# Side-chain substitutions in a minibinder against a Sphingobium EthD domain-containing protein

The starting design is a helical minibinder of 88 residues, modelled with its fourth helix and C-terminal tail lying against an EthD domain-containing protein from Sphingobium. All structures here are computed, and every effect on binding is judged from a prediction model's rating of the interface, with nothing measured.

Target sequence: MALNGAKPGEEAEFERWYDEVHIPEILSVPGFVSARRFRIVNTNVQGGGGWSNMSLYEIETDDLPGALGALQGALGPLTPAMDASASANLIGSEIRIFTA

Starting design: HRARLKKALMALYEAMKKGDEAIAEVLKKNGELLRDFYVEEFAPEENEEAREELYREWKRHLEEVGEEPSEEKFERFVNFLAALFTPI

Modelled complex:
Amino acid sequence: MALNGAKPGEEAEFERWYDEVHIPEILSVPGFVSARRFRIVNTNVQGGGGWSNMSLYEIETDDLPGALGALQGALGPLTPAMDASASANLIGSEIRIFTA
Amino acid sequence: HRARLKKALMALYEAMKKGDEAIAEVLKKNGELLRDFYVEEFAPEENEEAREELYREWKRHLEEVGEEPSEEKFERFVNFLAALFTPI
Repeated sequence: MALNGAKPGEEAEFERWYDEVHIPEILSVPGFVSARRFRIVNTNVQGGGGWSNMSLYEIETDDLPGALGALQGALGPLTPAMDASASANLIGSEIRIFTA
Repeated sequence: HRARLKKALMALYEAMKKGDEAIAEVLKKNGELLRDFYVEEFAPEENEEAREELYREWKRHLEEVGEEPSEEKFERFVNFLAALFTPI
């Protein structure tokens, strides 16, 4: 999961770049099977992260270090529209799935 | 300080071979220290000295534990560090 913010006045360009450049690069990596993009409606994180966007990636892999390393090698430069100080990653290993 | 950093880096390398729970344990204990190293010392693109120092420390560790070093193993380690601490 990635949490991101854009520089002031650059939200539209950040979202365009993310959808048109970044997501295709990520989904080209073996093991990255889906991506979902969200505009953040609310957060209760103390101090506020400055995040406006959230991305959720599904990774199917036996080798998480290998998959993440391959992602790093496949990504081009990050857009100048990204606010690097307002960025965070959360990486989790699935424990259980529940369906309604 | 520097000794704790070296131990944390080698513990992370060893955790990569064990699995996600081992990785999470190392990062829970040492995550801030490892992040600060990566962002402040290692990531600046022209800091070849930090890369060379890590390689020497890593290779020495592998020799002490009887593991054969290779460029592929070191590149996997470096790429994983980057993936942990680079925005996505």

On binder helix 4, R76 forms a salt bridge with target D63, N79 rests on target G69, and F80 covers target P65 and L68. Further along, A82 and A83 meet target Q72, with A83 also touching target L68. From the first two helices, binder M16 and I23 close around target P65, while binder D20 lies against target L64 and S93 and hydrogen-bonds to the serine. In the tail, T86 makes a backbone hydrogen bond with target N89, and P87 sits on target L78 and S87. The terminal I88 touches target A2 and N89 and makes a backbone hydrogen bond with target N4.

Each round alters the parent, the best design so far, and substitutions always refer to the binder.

## Round 1: R76F

R76F is predicted to weaken binding. The phenylalanine lies against target P65 and G66, but the salt bridge to target D63 disappears, and binder N79 leaves target G69. Added nonpolar contact seems a poor exchange for the charge pair.

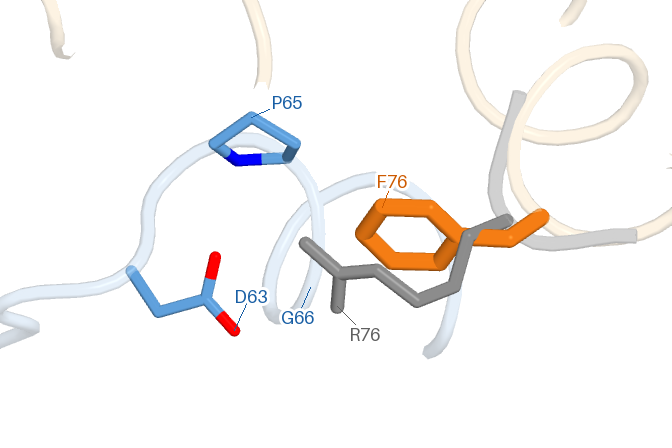
R76F beside target D63, P65 and G66, with the old side chain in gray, the new one in orange and target residues in blue. Each close-up shows one of several predicted models, with close polar atoms joined by dashes; some don't hold up in repeat predictions, and the text doesn't count them.

## Round 2: I23L

I23L scores about level with the parent, which is retained. Either isomer reaches from helix 2 to target P65, suggesting that this hydrophobic contact tolerates a change in branching.

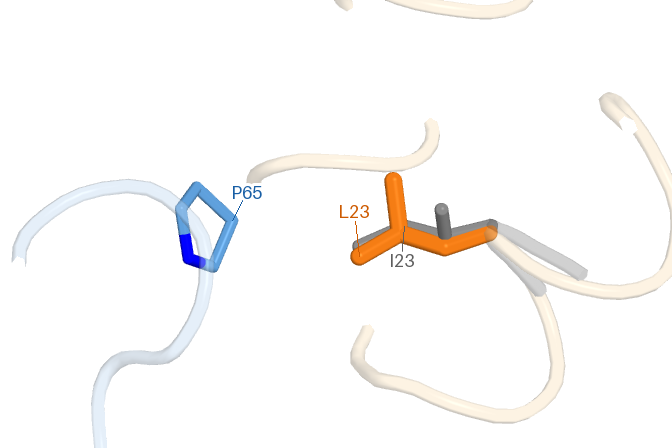
I23L beside target P65.

## Round 3: F80L and A83F

Together, F80L and A83F are predicted to be very harmful. In the parent these helix 4 positions cover target P65, L68 and Q72, whereas the variant cannot be placed reliably on the target. One side chain shrinks as the other grows, and this round cannot separate their effects.

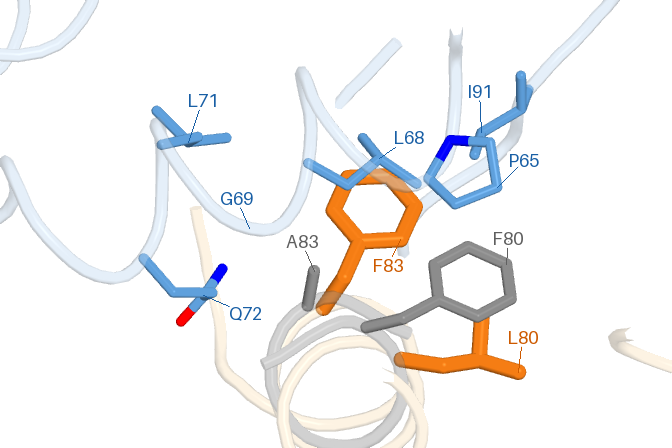
F80L and A83F with target P65, L68, G69, L71, Q72 and I91.

## Round 4: F80V and A83I

The design carrying F80V and A83I is expected to be a much weaker binder. No dependable arrangement replaces the original packing on target P65, L68 and Q72. Both new residues are β-branched and may fit poorly between helices, although losing the aromatic ring could matter as much.

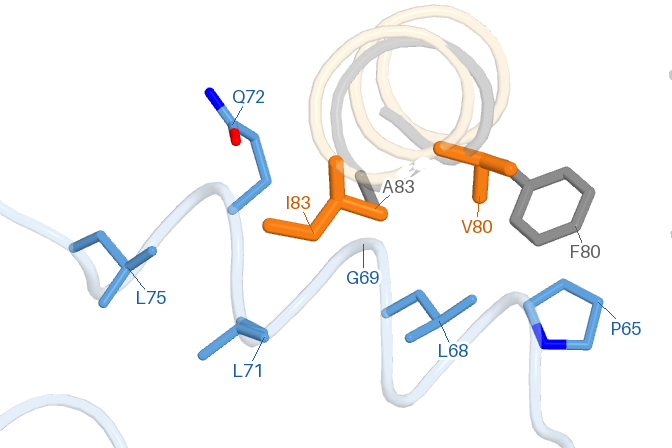
F80V and A83I with target P65, L68, G69, L71, Q72 and L75.

## Round 5: I88S

With I88S, the design scores below the parent. The last residue gives up its packing on target A2 and N89 and its backbone bond with target N4. Serine instead hydrogen-bonds to target N89 and makes backbone bonds with target Y18 and H22. These polar contacts apparently fail to replace what isoleucine provides.

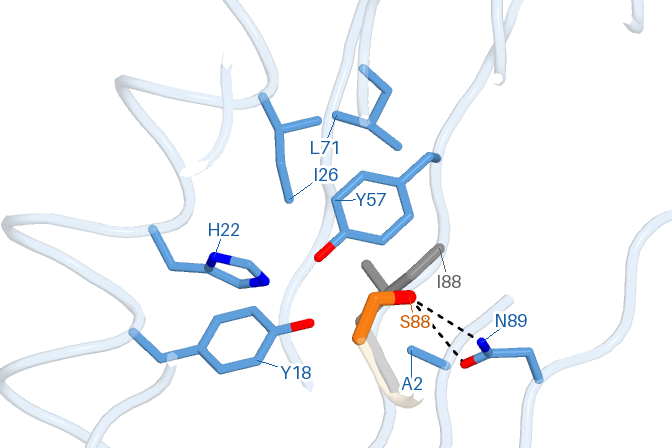
I88S among target A2, Y18, H22, I26, Y57, L71 and N89.

## Round 6: L84F and P87H

Combining L84F with P87H is predicted to weaken binding greatly. In the parent, binder L84 only grazes target N89 and I91, and binder P87 rests on target L78 and S87. The variant's placement is uncertain, so crowding by phenylalanine and loss of proline's rigidity both remain conjectures.

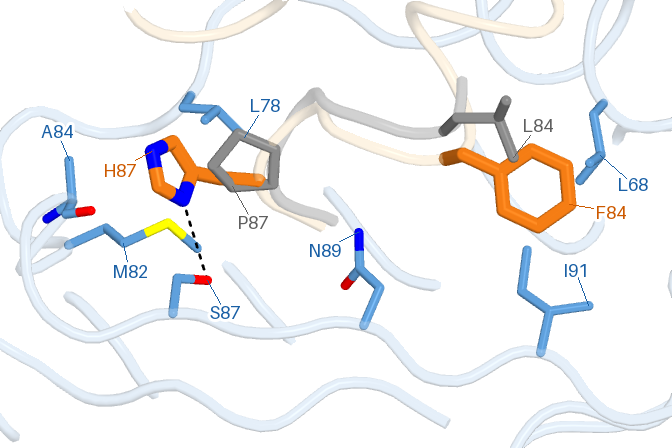
L84F and P87H with target L68, L78, M82, A84, S87, N89 and I91.

## Round 7: D20E and F80L

The pair D20E and F80L scores far below the parent. Binder D20 originally engages target L64 and S93, and binder F80 target P65 and L68, but the model now finds no convincing way to dock the binder. Suspicion falls on F80L, shared with round 3, though neither round isolates it.

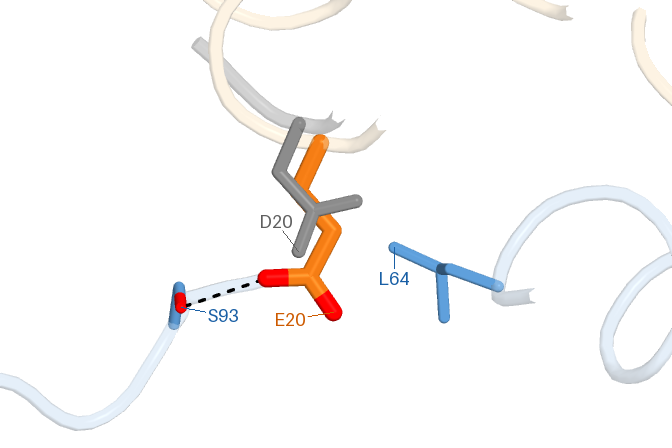
D20E beside target L64 and S93.

## Round 8: F80I

On its own, F80I is predicted to be very harmful. With the ring gone from target P65 and L68, the binder has no well-defined position. Isoleucine is strongly hydrophobic too, so the site seems to need phenylalanine's reach or flat shape.

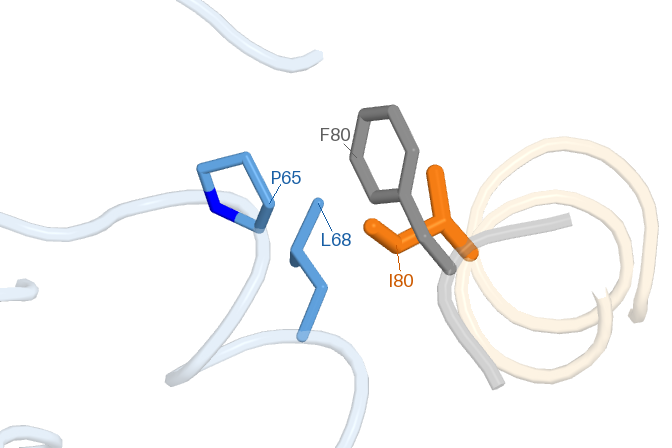
F80I against target P65 and L68.

## Round 9: F80L

F80L alone yields what is expected to be a far weaker binder. Packing on target P65 and L68 again gives way to an unreliable placement. Leucine suits helices well, which points to the missing ring more than to β-branching. This substitution could suffice to explain rounds 3 and 7, leaving its partners there unjudged.

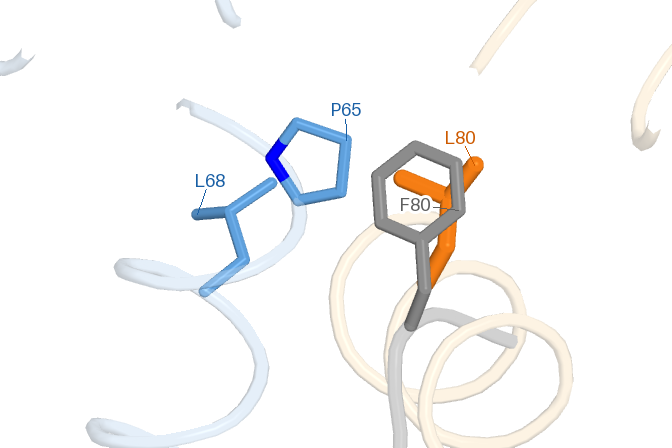
F80L against target P65 and L68.

## Round 10: A82L

A82L is predicted to strengthen binding, and the variant becomes the parent. Leucine keeps alanine's contact with target Q72, and binder N79 now meets that glutamine as well. The longer side chain plausibly covers more of the glutamine's aliphatic stem, helping helix 4 settle against it.

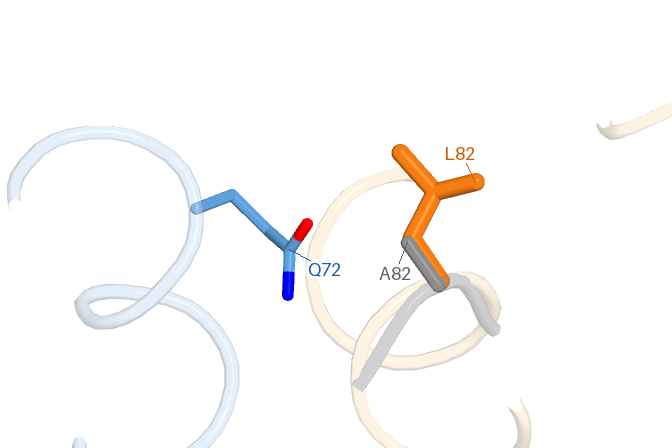
A82L beside target Q72.

## Round 11: F77L and A83S

F77L with A83S scores above the parent, and both are carried forward. Position 77 has no consistent target contact before or after. Binder A83, which in this parent touches only target L68, gives way to a serine that does the same, while binder P87 recovers its starting contact with target L78. A small adjustment of helix 4 may be responsible, but neither substitution can be credited alone.

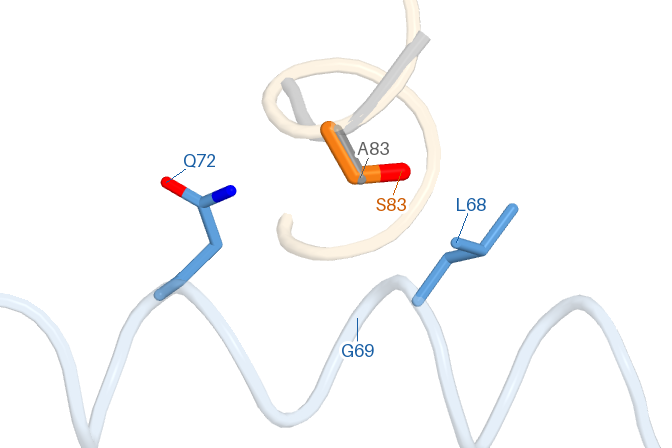
A83S with target L68, G69 and Q72.

## Round 12: D20E

By itself, D20E is predicted to be harmful. Glutamate still touches target L64 and hydrogen-bonds to target S93, but no longer packs against the serine, and binder N79 parts from target Q72. Since the charge is unchanged, the extra methylene probably spoils a close fit.

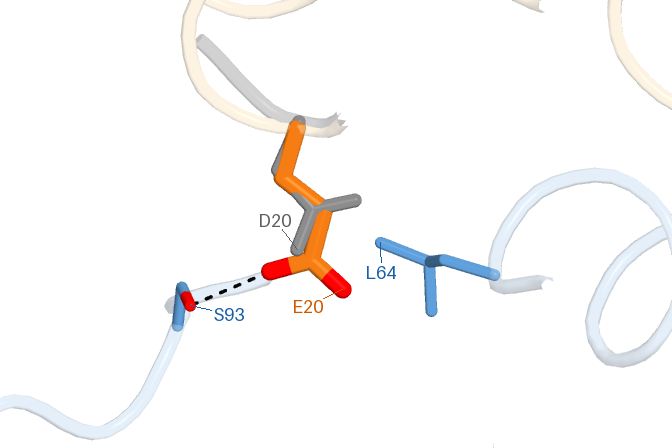
D20E with target L64 and S93.

## Round 13: R60K

R60K is predicted to be harmless but brings no gain, so the parent stands. Neither residue engages the target steadily from helix 3, and both carry a positive charge, which is consistent with a neutral result.

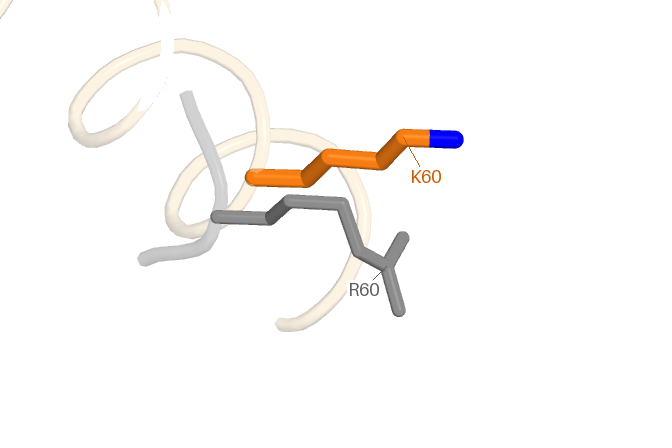
R60K, with no target residue near enough to be drawn.

## Round 14: F80Y

The F80Y variant is expected to be a weaker binder. Tyrosine preserves ring packing on target P65 and L68, but binder D20 loses target L64 and binder N79 loses target Q72. In the tail, T86 gains contact with target Q72, and I88 gains packing on target L71 and a backbone bond with target N89. The added hydroxyl seems to shift the binder at a cost these gains do not repay.

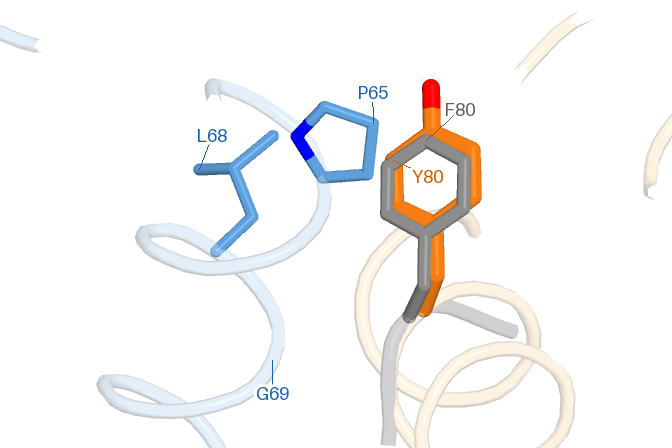
F80Y against target P65, L68 and G69.

## Round 15: H1S

H1S is predicted to be helpful and joins the parent. The binder's first residue has no lasting target contact in either form, so the contacts do not explain the gain. Serine often caps the start of a helix, which is one possible indirect cause.

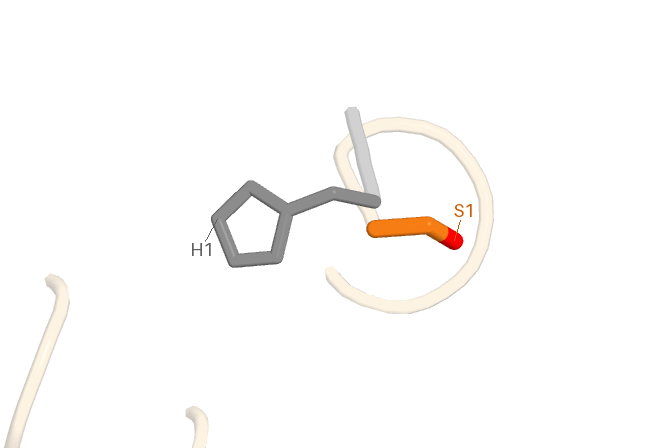
H1S, with no target residue within drawing range.

## Round 16: I23V and F80Y

Introducing I23V and F80Y together is predicted to weaken binding sharply. Tyrosine stays on target P65 and L68, but the shorter valine no longer holds contact with that proline. Binder D20 loses both its packing and its hydrogen bond with target S93, and binder N79 leaves target Q72. The drop exceeds that of round 14, suggesting an added cost from valine, although the parents differ at position 1.

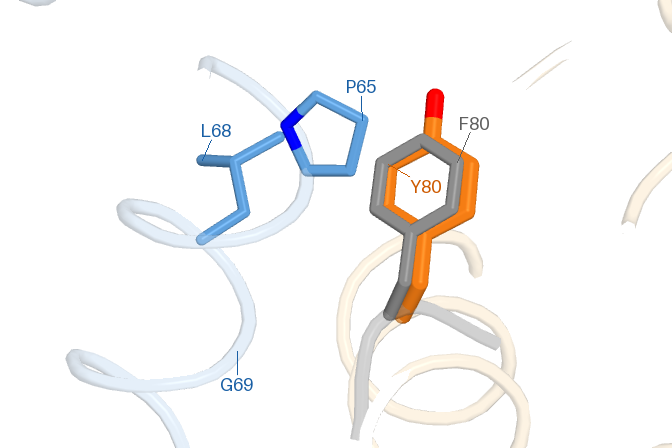
F80Y with target P65, L68 and G69.

## Round 17: I88H

I88H scores below the parent. Histidine lies against target L71 and N89 and makes backbone bonds with target Y18, H22 and N89, abandoning target A2 and N4. Binder N79 also loses target Q72. As with serine, the terminus changes partners, so isoleucine may help hold it in a more favorable place.

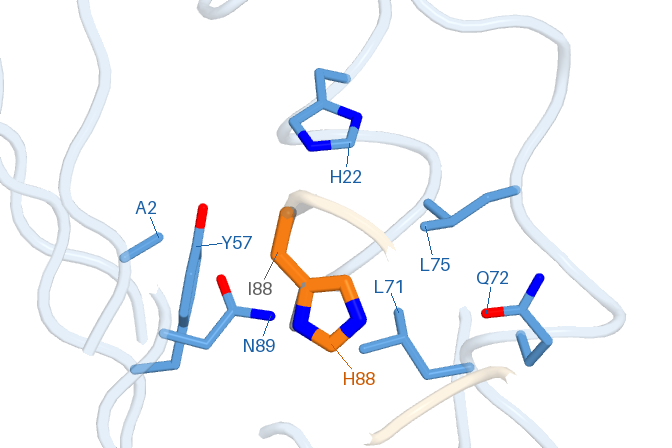
I88H among target A2, H22, Y57, L71, Q72, L75 and N89.

## Round 18: I23L

On the current parent, I23L is predicted to leave binding essentially unchanged, and it is not kept. Leucine maintains the contact with target P65, as in round 2. Given that valine loses it in round 16, size seems to matter more here than branching.

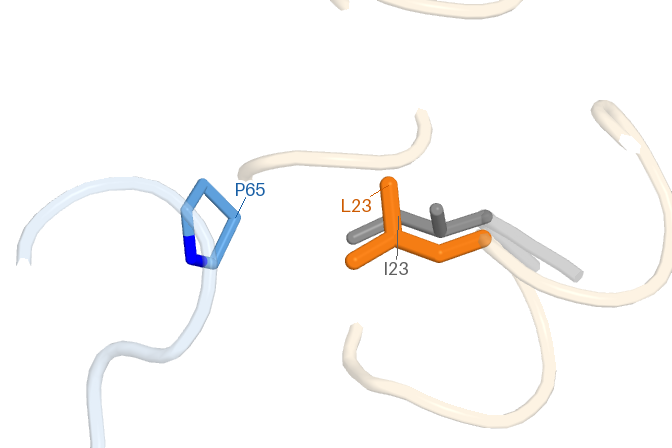
I23L against target P65.

## Round 19: P87K

P87K is predicted to be very harmful. Lysine retains contact with target L78 and S87 and adds target A84, while binder N79 separates from target Q72. These changes hardly account for so large a drop. A flexible, charged residue may loosen the tail and sit poorly beside the target's leucine.

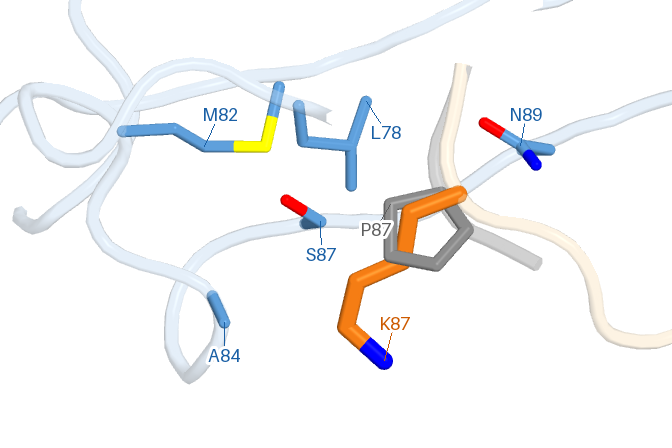
P87K with target L78, M82, A84, S87 and N89.

## The final design and what the target favors

The best design carries H1S, F77L, A82L and S83 in place of A83. It scores far above the starting design, and its interface is predicted with confidence.

Final design: SRARLKKALMALYEAMKKGDEAIAEVLKKNGELLRDFYVEEFAPEENEEAREELYREWKRHLEEVGEEPSEEKFERLVNFLLSLFTPI

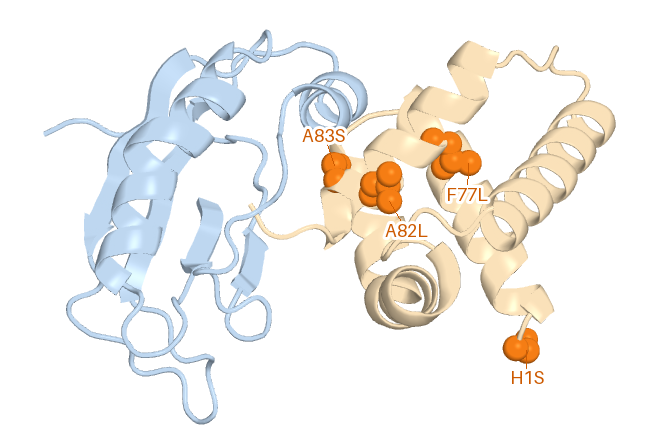
The whole final complex, with the target in pale blue, the binder in pale orange and side chains that differ from the start as orange spheres.

The predictions favor a binder built around phenylalanine at position 80, laid over target P65 and L68, with methionine at 16 and isoleucine or leucine at 23 enclosing the proline. Around this hydrophobic center they prefer arginine at 76 for target D63 and the short aspartate at 20 for target L64 and S93. Leucine is preferred to alanine at 82, where it shares target Q72 with binder N79. Small residues fit at 83, while bulky ones are tested only alongside changes at 80 and cannot be judged separately.

In the tail, the predictions favor proline at 87 against target L78 and S87, and isoleucine at 88 against target A2 and N89. They argue most strongly against aliphatic replacements at 80 and lysine at 87, and also against tyrosine at 80, glutamate at 20, phenylalanine at 76, and serine or histidine at 88, even where these bring new contacts.